The target was a DUF488 domain-containing protein from the Terrabacteria group.

Target sequence: MDHIKIKRVYEPPEDTDGKRILVDRLWPRGISKKRAALDSWAKEIAPSPDLRKWFGHEAKKLNDFGKAYRGELTRNPDAMAWASKIADWLKQGDVTLLYAAKNPQVNHALILKDWLEQKILKIEI

Starting nanobody, numbered sequentially along the chain: DVQLQASGGGSVQAGGSLRLSCVASQNIEIFGLMGWYRQVPGSQRERVALIRGSATAYAGSVEGRFTISRDNAKNSIYLQMNNLKPEDSAVYYCRAVNRNDYWGQGTQVTVSS

All structures here were modeled rather than measured, so every effect on binding is a prediction.

The first candidate, R52M in CDR2, was predicted to improve binding. The binder's Arg52 had formed a salt bridge with the target's Glu124, hydrogen-bonded to the Asp2 backbone and rested against Leu121. Methionine gave up the polar links but kept Leu121 and added the target's Met1, Glu117 and Ile120. Elsewhere, the binder's Arg99 reached the target's Gln92. A flexible, nonpolar side chain apparently suited this largely hydrophobic spot better than a charged one, and the candidate became the incumbent.

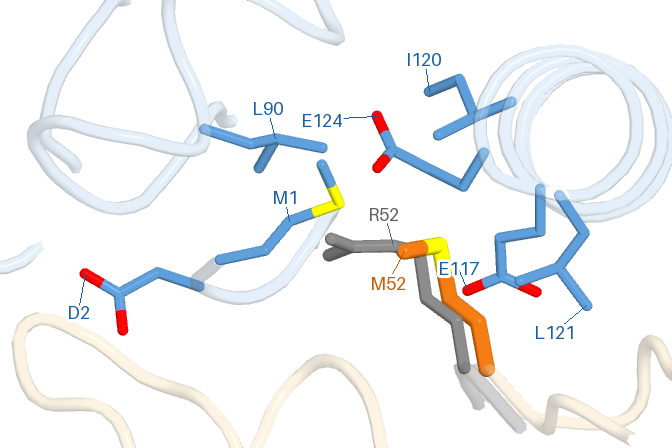
R52M near the target's Met1, Glu117, Ile120, Leu121 and Glu124, with the old side chain gray, the new one orange and target residues blue. Throughout, dashed lines are the polar contacts of just the one model drawn; only those that persist from model to model count as bonds in the text.

Combining G32A, T56R and R99S was predicted to impair binding severely. In CDR1, Gly32 had made a backbone-to-backbone hydrogen bond with the target's Met1; alanine lost it and lay against Asp2 and His3 instead. Position 56 in CDR2 only grazed the target's Leu121 with either side chain. In CDR3, Ser99 traded contact with the target's Gln92 for a backbone hydrogen bond to Asp2. Losing the Met1 bond was a plausible cause, though the swaps were not separated.

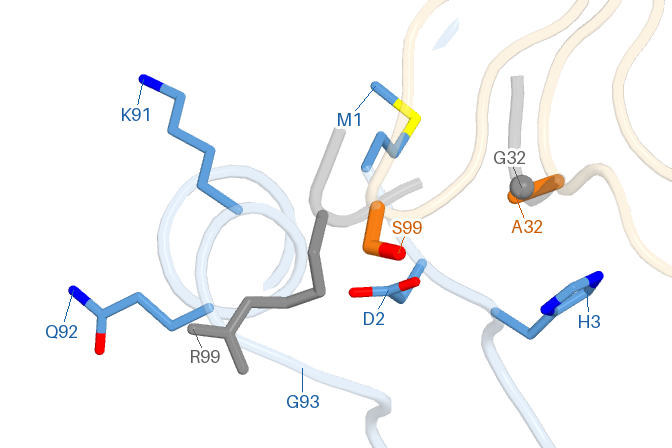
R99S and G32A with the target's Met1, Asp2, His3 and Gln92.

A large loss of binding was predicted for I30K, L50F and G53R together. The model could not place this candidate reliably, so there were no new contacts to read. In the incumbent, Ile30 and Gly53 had only brushed the target's His3 and Glu117, respectively, whereas Leu50 in CDR2 sat against its Leu121, Glu124 and Ile125. Enlarging that well-seated leucine was one possible source of trouble.

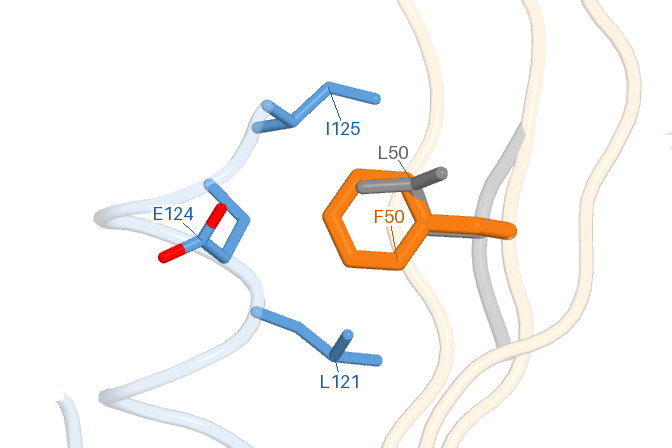
L50F laid onto the incumbent's pose, beside the target's Leu121, Glu124 and Ile125.

The candidate carrying L33P, A57P and R99H was also predicted to impair binding heavily, and its position on the target was uncertain. Leu33 in CDR1 had lightly touched the target's Met1 and Leu121, Ala57 in CDR2 had nestled against Leu121 and Ile125, and Arg99 had met Gln92. Proline restricts the backbone and removes its amide hydrogen, so the prolines may have distorted the binding surface.

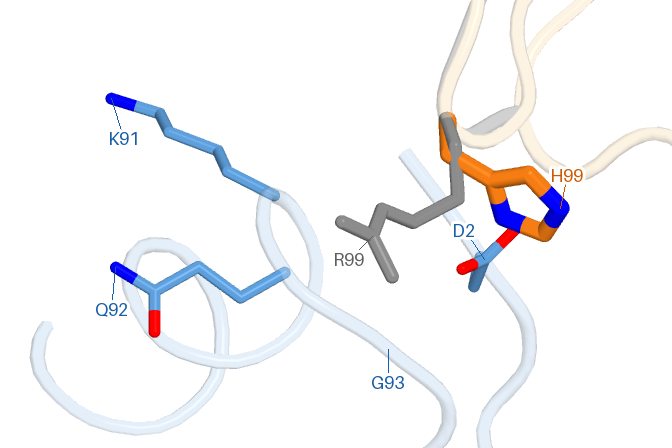
R99H laid onto the incumbent's pose, near the target's Asp2, Lys91 and Gln92.

With F31L, A57P and N98F, predicted binding fell steeply, and no dependable complex emerged. The binder's Phe31 had hydrogen-bonded through its backbone to the target's His3, and Asn98 had paired backbones with Met1. Such bonds can survive a side-chain swap, but only if the loop keeps its shape. Proline again replaced the alanine facing the target's Leu121 and Ile125, which made it a suspect without isolating it.

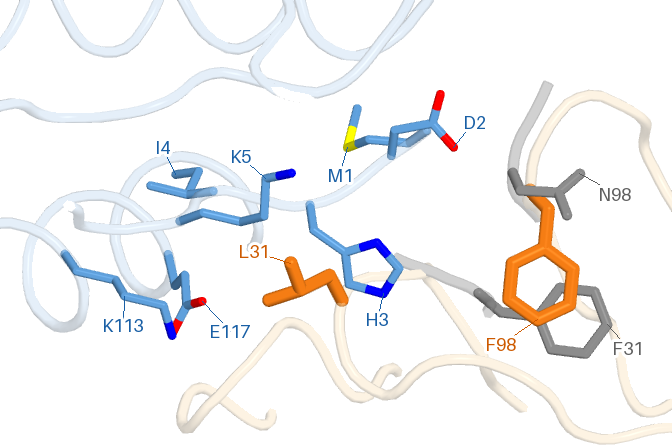
F31L and N98F laid onto the incumbent's pose, with the target's Met1, Asp2 and His3.

Next came L33G, G53F and Y58K, predicted to impair binding greatly. All three binder positions had been at the margins of contact: Leu33 by the target's Met1 and Leu121, Gly53 by Glu117, and Tyr58 by Ile125. Those faint contacts did not explain the loss, and the candidate had no trustworthy placement. Removing side chains that support the loops, or adding a ring in place of glycine, might have been responsible.

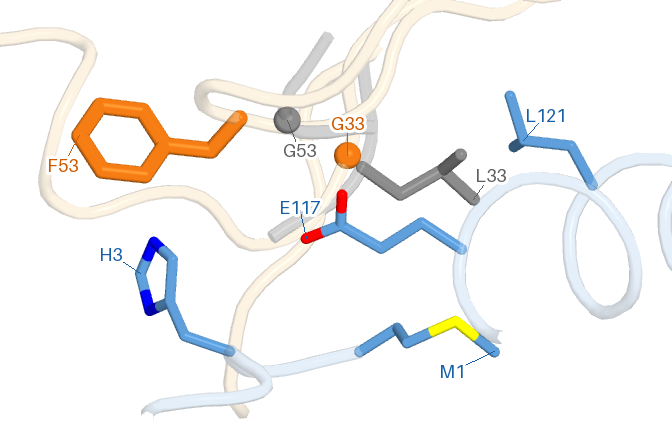
G53F and L33G laid onto the incumbent's pose, near the target's Met1, Glu117 and Leu121.

G53H alone was enough for a large predicted impairment. Where glycine had skimmed the target's Glu117, histidine skimmed Lys113 and Glu117 without making a firm interaction, and the binder's Arg99 lost its contact with Gln92. Since arginine and phenylalanine here had also appeared in poor candidates, this CDR2 position seemed to have little tolerance for bulk.

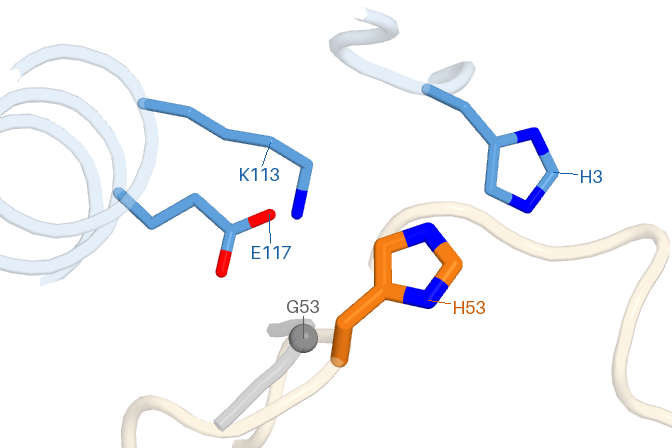
G53H beside the target's Lys113 and Glu117.

Swapping in F31M, L50I and R99L was predicted to impair binding sharply, leaving the binder's placement unresolved. The original residues had supplied a backbone hydrogen bond to the target's His3, a close fit against Leu121, Glu124 and Ile125, and the contact with Gln92. Isoleucine is as hydrophobic as leucine but branches nearer the backbone, which could have spoiled the fit at position 50. Either other swap could also have contributed.

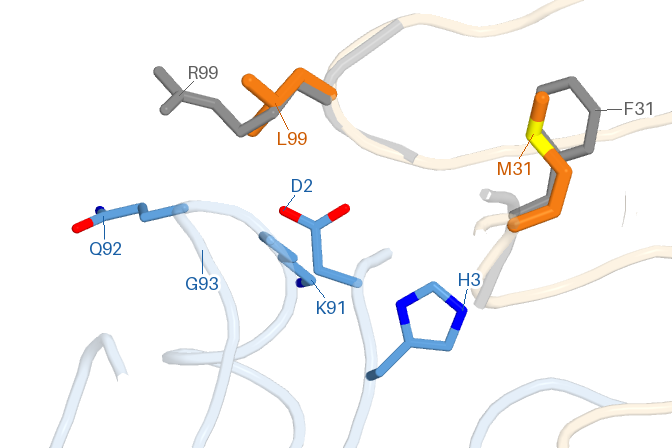
R99L and F31M laid onto the incumbent's pose, with the target's Asp2, His3 and Gln92.

I51L left predicted binding essentially unchanged. Both side chains at this CDR2 position made only glancing contact with the target's Leu121. The binder's Arg99 gained a backbone hydrogen bond to Asp2 while its Val97 lost contact with Met1, shifts that may have offset each other. The incumbent stayed.

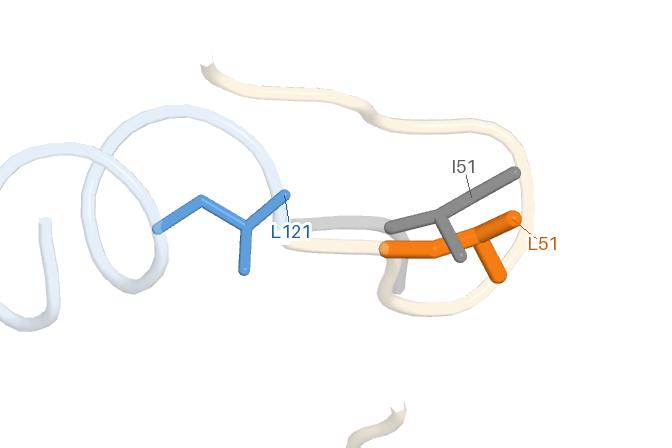
I51L near the target's Leu121.

Tested by itself, L50F was predicted to impair binding substantially. Leucine had bridged the target's Leu121, Glu124 and Ile125, but phenylalanine retained only Ile125. The rigid ring apparently could not settle against the end of the target's helix. This swap alone could therefore have accounted for the earlier loss with I30K and G53R.

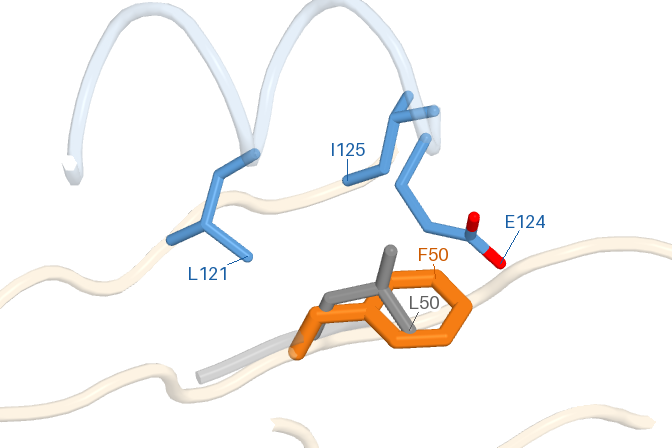
L50F with the target's Leu121, Glu124 and Ile125.

In CDR3, V97T was predicted to improve binding. Valine had simply leaned on the target's Met1, whereas threonine hydrogen-bonded to its backbone, and the binder's Leu33 now pressed against Met1 too. Threonine has nearly the shape of valine, so it probably supplied a polar partner for the target's N-terminus without needing more room. This candidate, carrying R52M and V97T, became the incumbent.

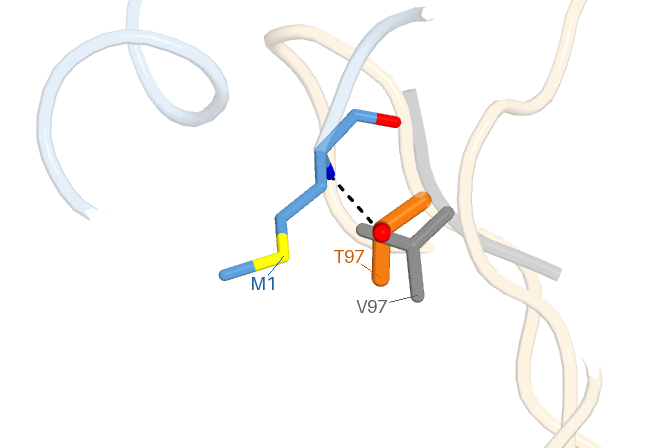
V97T beside the target's Met1.

L50S brought a large predicted drop in binding. Serine made only faint contact with the target's Leu121 and Ile125 and none with Glu124. The effect spread: the binder's Phe31 lost its hydrogen bond to His3, Leu33 lost its contact with Met1, and framework residue Arg47 lost its bond to the Glu124 backbone. With both larger and smaller replacements faring badly, Leu50 looked like an anchor whose fit positioned the rest of the interface.

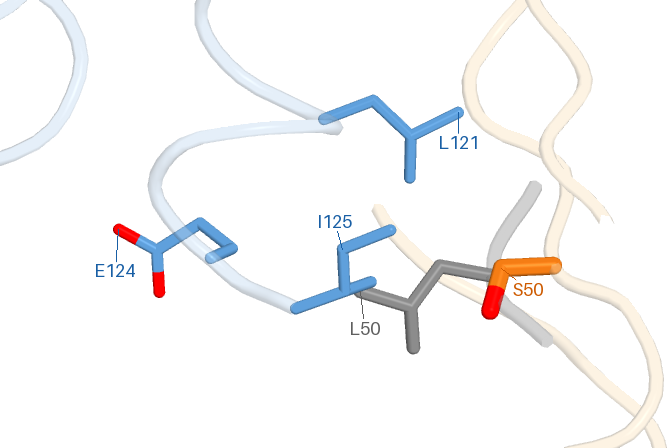
L50S with the target's Leu121, Glu124 and Ile125.

For A55H in CDR2, the prediction was no appreciable change in binding. Histidine kept alanine's contacts with the target's Glu117 and Gln118 and extended to Asp114, hydrogen-bonding to both its side chain and its backbone. Meanwhile, the binder's Met52 lost contact with the target's Met1. That loss, or the cost of stripping water from polar groups, may have canceled the gain, and the swap was not kept.

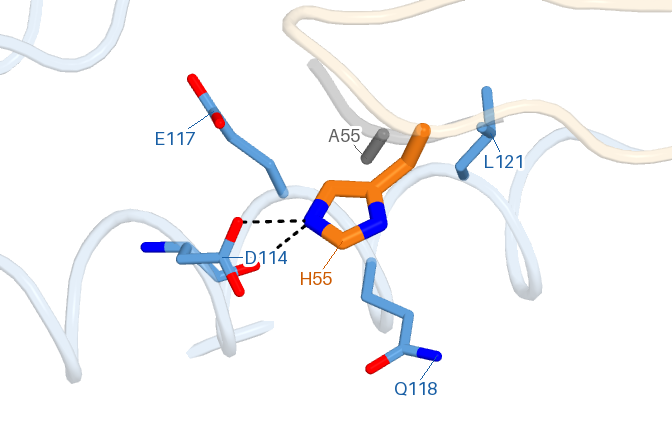
A55H near the target's Asp114, Glu117 and Gln118.

I30Q was likewise predicted to make little difference to binding. Isoleucine and glutamine both sat at the fringe of the target's Asp2 and His3, suggesting that this CDR1 side chain was too peripheral for its polarity to matter. The incumbent was retained.

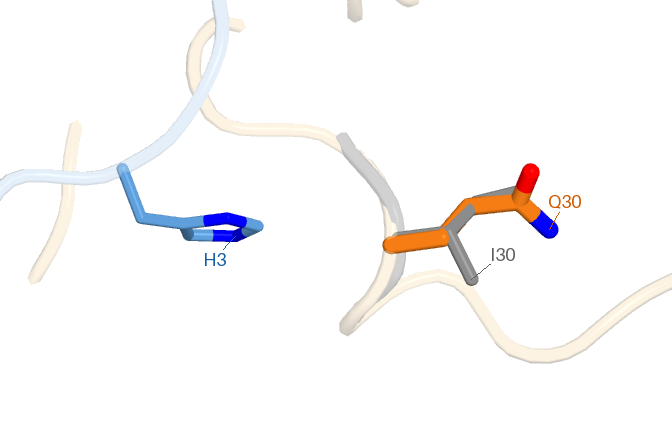
I30Q near the target's His3.

Together, G53S, A55H and R99H were predicted to improve binding. Ser53 hydrogen-bonded to the target's Glu117, which glycine had hardly reached, and was presumably small enough to fit where histidine had fared poorly. His55 again bonded to Asp114 and lay against Glu117 and Gln118, while Met52 again lost Met1.

By then, the incumbent's Arg99 had a salt bridge with the target's Asp2 and a hydrogen bond to the Gln92 backbone. His99 gave these up, hydrogen-bonded to Asp2 through its side chain and backbone, and stayed against Gln92. Because A55H alone had been neutral, the gain probably involved Ser53, His99 or the combination. All three swaps passed into the new incumbent.

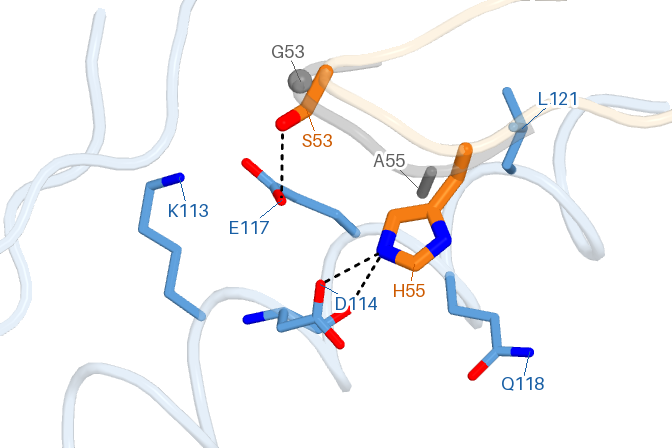
A55H and G53S with the target's Lys113, Asp114, Glu117 and Gln118.

I30M was predicted neither to improve nor to impair binding noticeably. Methionine, like isoleucine and glutamine, only grazed the target's Asp2 and His3, and it was not carried forward.

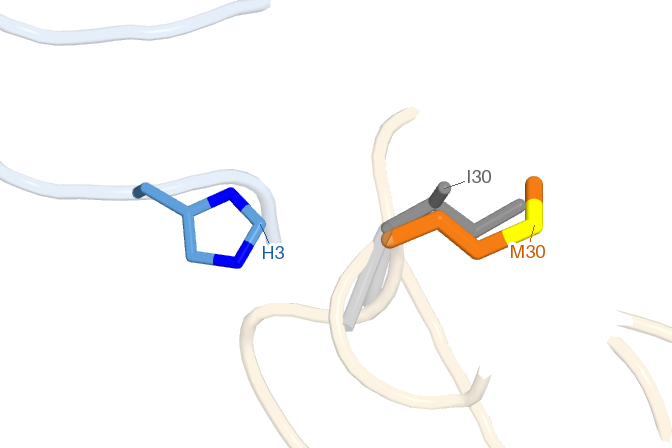
I30M near the target's His3.

The best design overall carried R52M, G53S, A55H, V97T and R99H. It was predicted to bind far better than the starting nanobody, and its interface was modeled with confidence.

Final sequence: DVQLQASGGGSVQAGGSLRLSCVASQNIEIFGLMGWYRQVPGSQRERVALIMSSHTAYAGSVEGRFTISRDNAKNSIYLQMNNLKPEDSAVYYCRATNHNDYWGQGTQVTVSS

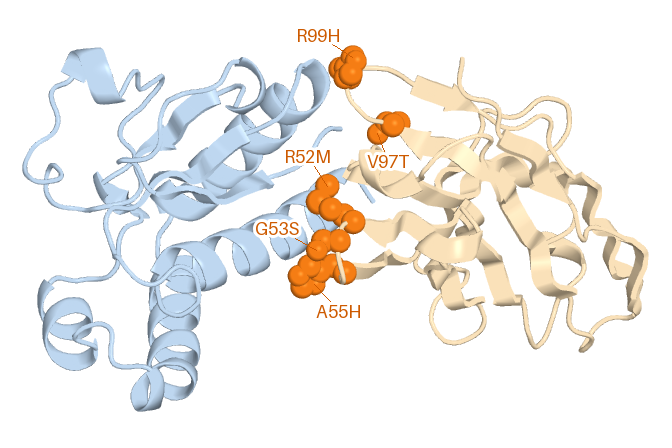
The final complex, with the target pale blue, the binder pale orange and side chains that differ from the start shown as orange spheres.

The predictions favored a binder that held both ends of the target chain. At the C-terminal end, the target's Ile120, Leu121 and Ile125 called for well-fitted nonpolar side chains: leucine at binder position 50, flexible methionine at 52 and the small alanine retained at 57, with Arg47 bonding to the Glu124 backbone alongside. The helix's acidic Asp114 and Glu117 accepted hydrogen bonds from His55 and a compact Ser53, although neither swap was shown to help alone.

At the N-terminal end, the target's Met1, Asp2 and His3 were held largely by hydrogen bonds, from the backbones of the binder's Glu29, Phe31, Gly32 and Asn98 and from Thr97 and His99. Leu33 added nonpolar contact with Met1, while position 30 tolerated glutamine and methionine without benefit. The predictions argued most clearly against resizing Leu50 or putting a bulky side chain at 53. Prolines at 33 or 57 and replacement of Gly32 also warranted caution, though that evidence came only from combined swaps.